Q: The target is the ATP synthase F1 gamma subunit from the Microgenomates group.

Target sequence: MQTMGQIRQTLEDSQSMKMVAQAYTEIAAMKLQKIRSGIEKNRSFFQEVLAVYRVVKVAALKANIAEASKTKDTLSILLTSNKRFYGDLENRLIEFFIENTSKFPTDRVIVGTTAKEYLGSTNFSLPYQVFIPKDDLPPMEEMVQIARILTDYQQILVYYPRMQSVLVQHPHVVDLLQHPPESFLESSGHTFNYIFEPEIQMMMSFFNGQVTLLLLEQTFLESELARTAARLISMDKAQVNAGEIIQDQKRFLARAKRSIDNTKLLDTFAGSLIWRKEQNG

Starting binder: QKKKLTPDEKLAEELVEKLKKKDDDDDDDDDDFEIRMLISELLKSEDEDIQDYAFDVVEEKWLQ

Co-folded model of the target and the binder:
Amino acid sequence: MQTMGQIRQTLEDSQSMKMVAQAYTEIAAMKLQKIRSGIEKNRSFFQEVLAVYRVVKVAALKANIAEASKTKDTLSILLTSNKRFYGDLENRLIEFFIENTSKFPTDRVIVGTTAKEYLGSTNFSLPYQVFIPKDDLPPMEEMVQIARILTDYQQILVYYPRMQSVLVQHPHVVDLLQHPPESFLESSGHTFNYIFEPEIQMMMSFFNGQVTLLLLEQTFLESELARTAARLISMDKAQVNAGEIIQDQKRFLARAKRSIDNTKLLDTFAGSLIWRKEQNG
Amino acid sequence: QKKKLTPDEKLAEELVEKLKKKDDDDDDDDDDFEIRMLISELLKSEDEDIQDYAFDVVEEKWLQ
């Protein structure tokens, strides 16, 4: 049984919670649009770079120019956030990374405090490097630092959350150089207009670095998209729940007010009957 | 070299102080409403560090 004061306190708490959830949702939706715009810009530029890189690779193959020597075999890189994440998406991603990278020889890089703290709290004993960016979408200079580590490897496996839809996000792994992220499945990037006259080996090295950087940046953008969508869903549920509590408390308040008014009416009527009785009696 | 705080930085410091006081006092009255109003304002901040702090507070303190 609730008092009028308890009903009003619950109503105020629920209303303020709904305001917070709504503000959070609005900012998250704006962040989603900014990330989608960045993905579109990156995709357009990547198609031009990829078309040139493919032509350079074909020219190098025809000229029997050996690819630059890569001294390392496989790197597995895990992309997590520095911020807490509502739901189990990043925990499932980290467990997926642990399970898969334990099955074969690979160097390991962990990005983000979420992965660092998760692995530090477990008995995971295999070696790994940690990189903590300033932001979940790292600035370009940090992105270049990570990309330089990646270019030494013949195979790069990136573990990141992928958004299938705003409602569905899953752990995902890509072989960065052979199977670019699905957001790059646009088929409009075949450009063979260029004729290469300069040193092919230097051009291969330059474009390999640029392709790796752009593919890495795309996975960070897709990761942030998936994480932001998951946060949006969580806060939308919180907003709906608060709205339901608000409606329930409004009904309880109305019933409580009617009960109090009826009691006051009966007390007034009873007092009026006593007054009449005393005057007549 | 202490710099003058922006309006959003002042509000963020107020939020930190109110959250610290709440942990000590275990008082659940009008401070919760004021804390939520501060969070709501800081979520709208153009300062991304302050906005991110407010996001973290929401996820830790108020929607769990």
């Amino acid at each position: 049984m609730q008092t009028m004061g308890q009903i009003r306190q619950t109503l105020e708490d629920s209303q303020s919670m709904k305001m917070v959830a709504q503000a959070y949702t609005e900012i998250a939706a704006m962040k989603l649009q900014k990330i989608r715009s960045g993905i579109e810009k990156n995709r357009s530029f990547f198609q031009e770079v990829l078309a040139v890189y493919r032509v350079v690779k074909v020219a190098a193959l025809k000229a029997n120019i050996a690819e630059a020597s890569k001294t390392k075999d496989t790197l597995s890189i895990l992309l997590t956030s520095n911020k807490r994440f509502y739901g189990d998406l990043e925990n499932r991603l980290i467990e997926f990374f642990i399970e898969n990278t334990s099955k074969f020889p690979t160097d390991r890089v962990i990005v983000g405090t979420t992965a660092k703290e998760y692995l530090g709290s477990t008995n995971f004993s295999l070696p790994y490097q940690v990189f903590i960016p300033k932001d979940d979408l790292p600035p370009m200079e940090e992105m270049v630092q990570i990309a330089r580590i990646l270019t030494d490897y013949q195979q790069i496996l990136v573990y990141y959350p992928r958004m299938q839809s705003v409602l569905v996000q899953h752990p995902h792994v890509v072989d960065l150089l052979q199977h670019p992220p699905e957001s790059f499945l646009e088929s409009s990037g075949h450009t063979f207009n260029y004729i290469f006259e300069p040193e092919i080996q230097m051009m291969m090295s330059f474009f390999n670095g640029q392709v790796t950087l752009l593919l890495l940046e795309q996975t960070f953008l897709e990761s942030e998209l998936a994480r932001t969508a998951a946060r949006l869903i969580s806060m939308d549920k919180a907003q709906v729940n608060a709205g339901e509590i608000i409606q329930d408390q409004k009904r309880f308040l109305a019933r409580a007010k009617r009960s109090i008014d009826n009691t006051k009416l009966l007390d007034t009527f009873a007092g009026s009957l006593i007054w009449r009785k005393e005057q007549n009696g | 070299q202490k710099k003058k705080l922006t309006p959003d930085e002042k509000l963020a410091e107020e939020l930190v102080e109110k959250l610290k006081k709440k942990d000590d006092d275990d008082d659940d009255d009008d401070d919760d409403f004021e804390i939520r109003m501060l969070i709501s304002e800081l979520l709208k901040s153009e300062d991304e560090d302050i906005q991110d702090y407010a996001f973290d507070v929401v996820e830790e303190k108020w929607l769990q």

A: All structures and binding effects here are computed estimates that experiments would have to confirm.

Q: The first round is L to I at position 43, in the binder's second helix, where leucine rests against target A23. Is the predicted binding stronger, weaker or unchanged?

A: Weaker, so the starting binder remains the working design. The variant has no reliable modelled pose. Isoleucine branches nearer the backbone, which may fit poorly in this setting.

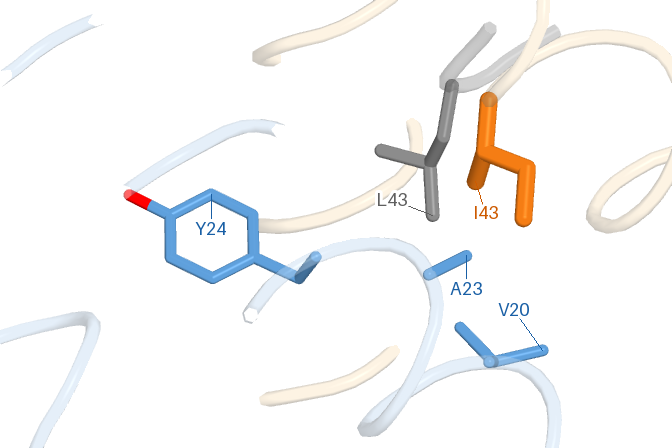
L to I at position 43, with the old side chain gray, the new one orange, and target V20, A23 and Y24 blue. Throughout, dashed lines are the polar contacts of just the one model drawn; the text follows the consensus of the predictions, so the two can differ.

Q: Is predicted binding enhanced by L to F at position 43, replacing that same contact with target A23?

A: No, diminished, and leucine stays. Again no dependable pose emerges; the rigid ring may be too bulky here.

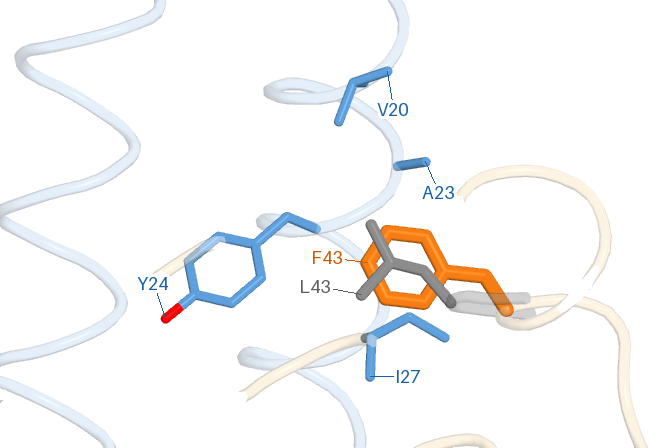
L to F at position 43, near target V20, A23, Y24 and I27.

Q: Next come R to W at position 36 and M to I at position 37. The arginine forms a salt bridge with target D13, hydrogen-bonds to S16 and lies against S16, M17 and V20. The methionine touches target M19. Would the pair be expected to raise or lower binding?

A: Lower it, most likely, so neither is kept. The variant cannot be placed with confidence. Losing arginine's polar contacts is a plausible cause, but neither substitution is tried alone.

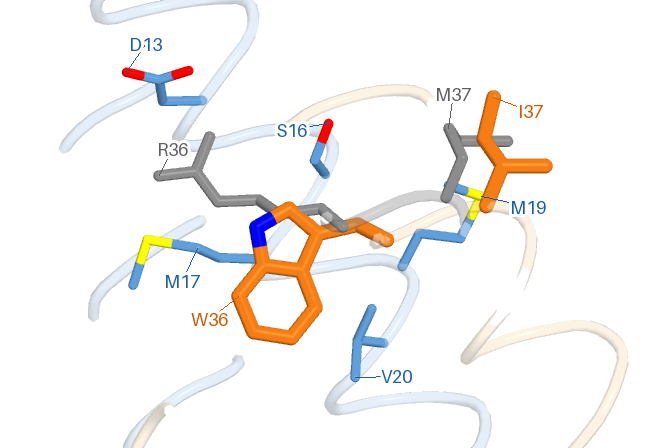
R to W at position 36 and M to I at position 37, near target D13, S16 and M19.

Q: Binder K44, also in the second helix, has no consistent target contact. With K to Y at position 44, should we expect improvement?

A: Yes, improvement is expected, and this becomes the working design. Tyrosine lies against target A23 and E26 and hydrogen-bonds to E26, while binder S40 gains contact with target V20. The ring probably supplies a packing surface that flexible lysine lacks.

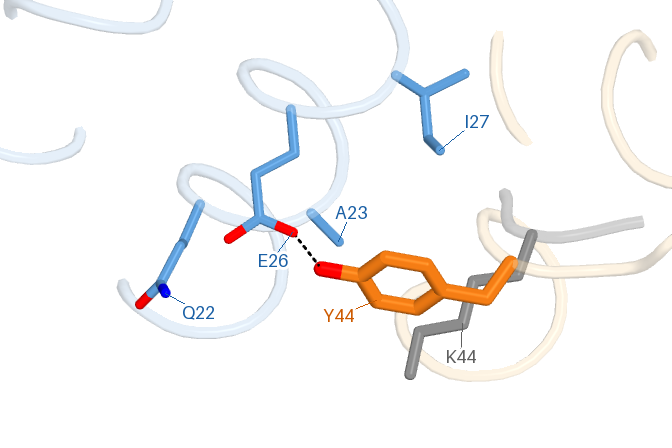
K to Y at position 44, near target A23 and E26.

Q: Binder L63, in the terminal loop, touches target Y24, Y86 and M235. Would you expect L to M at position 63 to loosen the hold?

A: No, the predicted hold is about the same, so leucine stays. Methionine touches target Y86 and R231, and binder W62 gains target V20 and M235. One set of contacts seems to offset another.

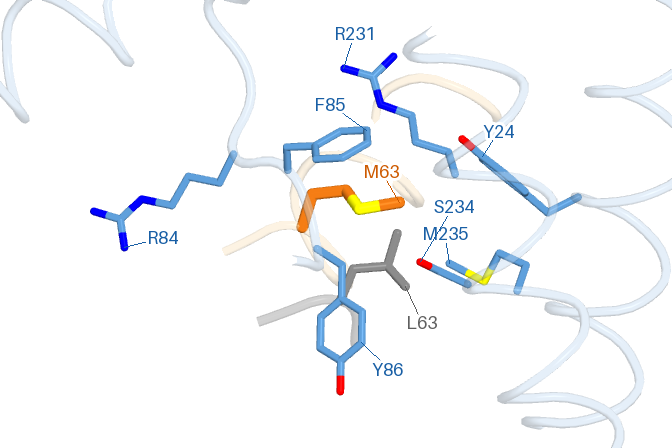
L to M at position 63, near target Y24, Y86, R231 and M235.

Q: Binder E59, in the third helix, hydrogen-bonds to target Y24 and forms a salt bridge with R231, packing against both. Does E to F at position 59 give better predicted affinity?

A: No, poorer predicted affinity, and it is dropped. No trustworthy pose results. Phenylalanine can make neither polar bond, and in this design its ring apparently fails to compensate.

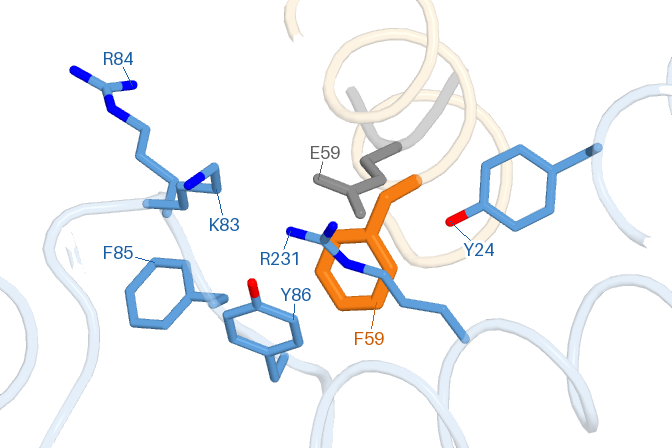
E to F at position 59, near target Y24, F85 and R231.

Q: With binder Y44 present, L43 touches target A23 and Y24. Does L to I at position 43 now count as stronger, weaker or no change?

A: Much weaker in the predictions, without a reliable pose, so leucine remains. The neighboring tyrosine evidently does not make this substitution tolerable.

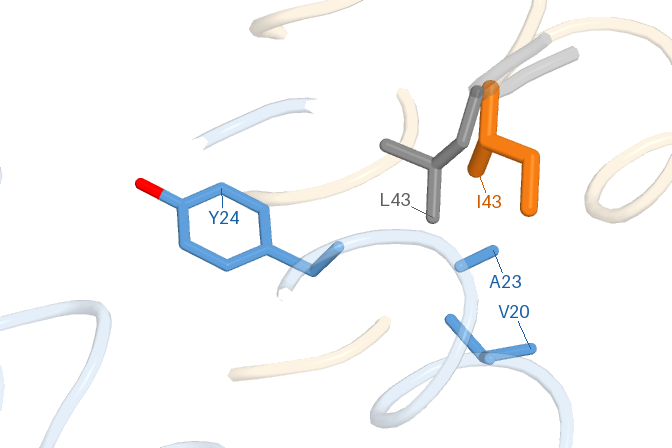
L to I at position 43, near target V20, A23 and Y24.

Q: Binder F55, in the third helix, sits against target Y24, I27, A28 and K31. Is modelled binding enhanced by F to M at position 55?

A: Yes, enhanced, and methionine joins the working design. It touches the same residues, while binder L63 gains target S234. The contacts alone explain little, though a flexible chain may follow this surface better than a ring.

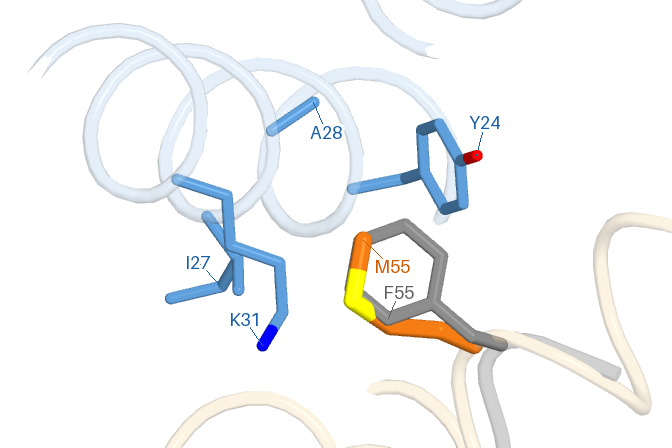
F to M at position 55, near target Y24, I27, A28 and K31.

Q: This round combines F to V at position 33, L to I at position 43 and W to I at position 62. On the target, the phenylalanine touches S16, the leucine A23 and Y24, and the tryptophan M17. Should expected binding rise or fall?

A: Rise, most likely, and all three carry forward. Binder V33 touches target E12 instead, I43 adds target I27 to leucine's contacts, and I62 keeps target M17. Binder R36 gains a hydrogen bond to the backbone of target D13, while binder E48 loses a salt bridge with target K34. Since isoleucine at 43 fares worse alone, the smaller residues at 33 and 62 may let the helices settle to accommodate it. No single substitution can take the credit.

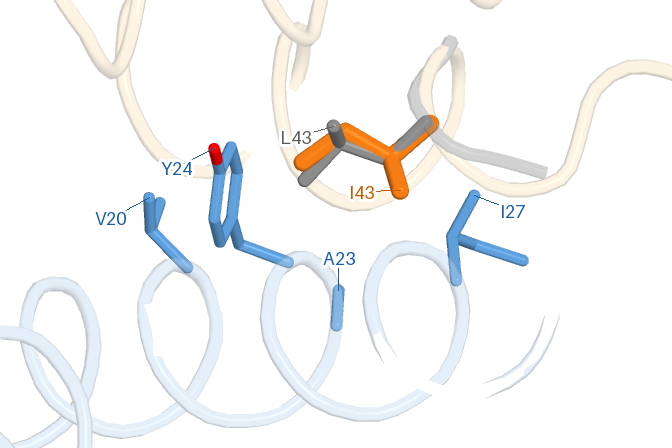
L to I at position 43, near target A23, Y24 and I27.

Q: Now take I to W at position 43 with E to N at position 59. The isoleucine touches target A23, Y24 and I27; the glutamate hydrogen-bonds to target Y24 and pairs with K83 and R231. Should we expect improvement?

A: No, expect a steep decline, and both are discarded. The binding pose is uncertain. Tryptophan may crowd the target helix, and neutral asparagine gives up the salt bridges; either could be responsible.

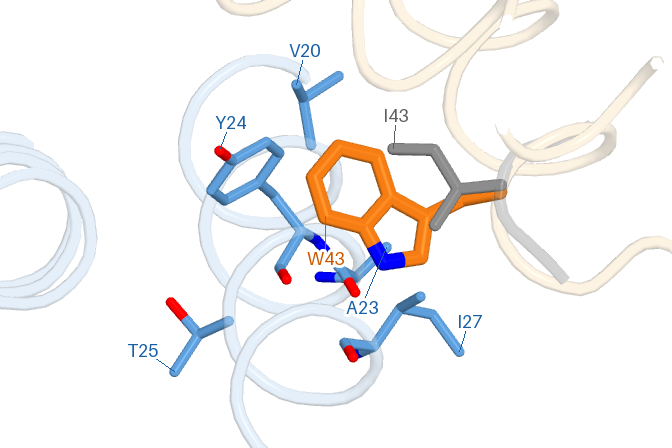
I to W at position 43, laid onto the earlier design's pose, near target A23, Y24 and I27.

Q: Next are S to V at position 40 and E to F at position 59. The serine, in the second helix, touches target M19 and V20, and the glutamate still engages target Y24, K83 and R231. Would you expect the hold to loosen?

A: No, it is predicted to tighten, and both enter the working design. Valine keeps serine's partners, and phenylalanine spreads across target Y24, F85, R231, S234 and M235. Binder D56 now touches target K83 and forms a salt bridge with R231, and binder Q51 hydrogen-bonds to target K31, though binder I39 loses target V20.

Phenylalanine alone hurts an earlier design, so context seems to matter. Valine may suit its nonpolar neighbors while binder D56 takes over the charge pairing, but the intervening substitutions could also contribute.

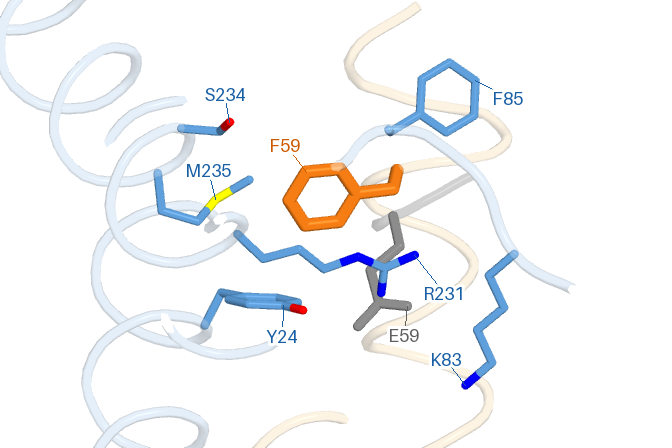
E to F at position 59, near target Y24, F85, R231, S234 and M235.

Q: Binder L63 now rests on target M17 and M235. Does L to R at position 63 give better affinity?

A: No, far poorer predicted affinity, with no convincing pose, so leucine stays. Given that methionine is tolerated earlier, the likely problem is putting a charge against nonpolar side chains.

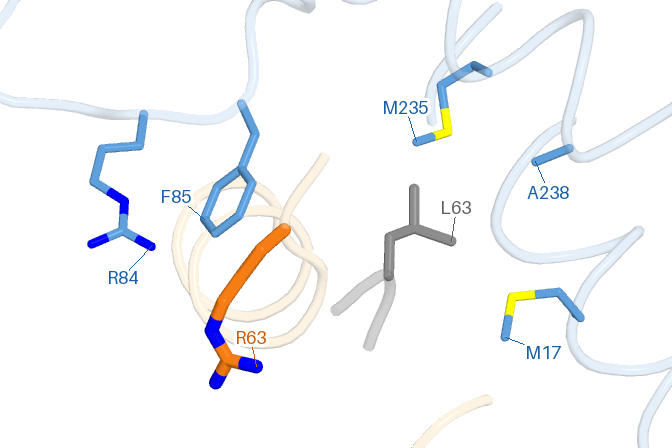
L to R at position 63, laid onto the earlier design's pose, near target M17 and M235.

Q: Binder D30, in the second helix, only grazes target Q9. Is D to E at position 30 stronger, weaker or no change?

A: No meaningful change is predicted, and aspartate remains. Glutamate finds no lasting contact, suggesting that this position is peripheral.

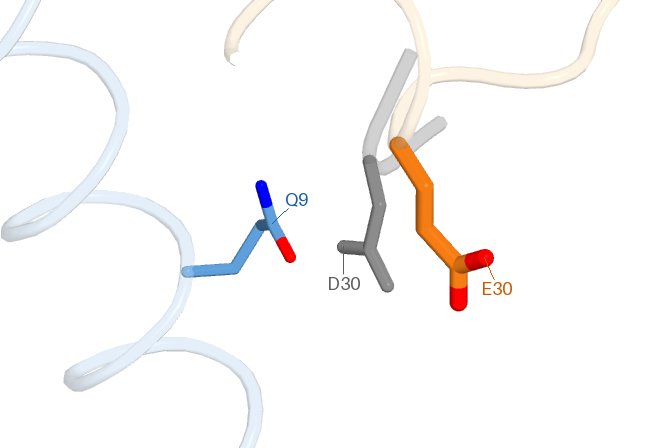
D to E at position 30, near target Q9.

Q: Consider V to L at position 58, F to E at position 59 and I to W at position 62. On the target, the valine touches V20, Y24 and M235, the phenylalanine Y24, F85, R231, S234 and M235, and the isoleucine M17. Is predicted binding enhanced?

A: No, greatly diminished, and none is kept. Leucine retains valine's partners. Glutamate regains its bonds to target Y24 and R231 but lacks the ring's wider contacts, and binder D56 loses its bridge to target R231. Tryptophan only brushes target M17. Lost packing probably contributes, though the three effects cannot be separated.

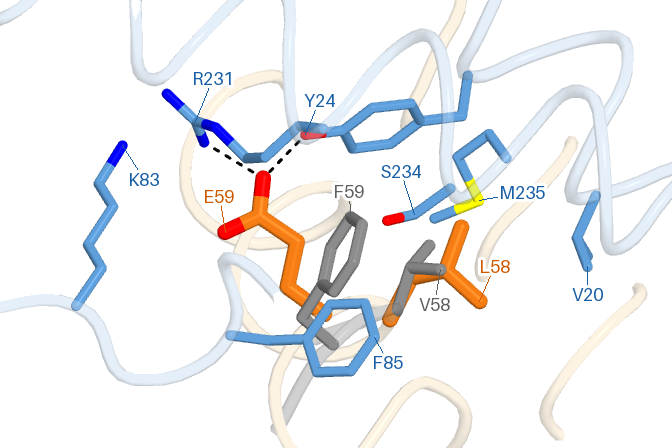
F to E at position 59 and V to L at position 58, near target V20, Y24, R231 and M235.

Q: Which design comes out best overall?

A: The working design from round eleven, predicted to bind far better than the start. It carries V33, V40, I43, Y44, M55, F59 and I62.

Final binder: QKKKLTPDEKLAEELVEKLKKKDDDDDDDDDDVEIRMLIVELIYSEDEDIQDYAMDVVFEKILQ

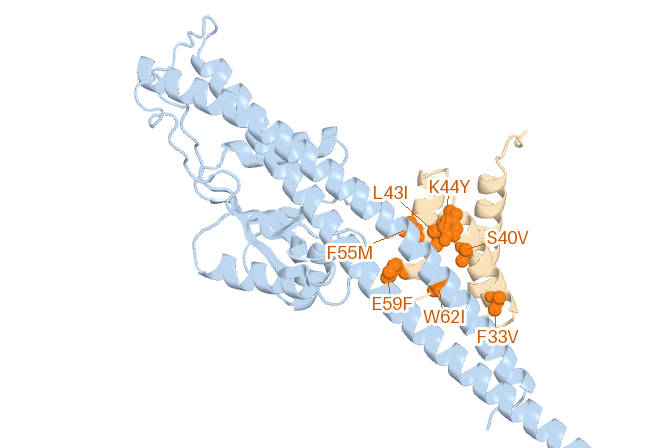
The final complex, with the target pale blue, the binder pale orange and side chains that differ from the start as orange spheres.

Q: What does this target want from a binder?

A: The predictions favor two helices covering the target's largely nonpolar stretch from M17 to A28, together with M235. On the binder, the clearest individual gains are a hydrogen-bonding ring at 44 and flexible methionine at 55. Moderately sized nonpolar residues at 37, 40, 43, 58, 62 and 63 fill out the interface, with I43 and F59 favored only alongside other substitutions.

Charge pairs border that patch: binder R36 with target D13, binder D52 with target K31, and binder D56 with target K83 and R231. The predictions discourage aromatic bulk at binder position 43 and arginine at 63 and, less certainly, replacing R36 or enlarging the side chains at 58 and 62.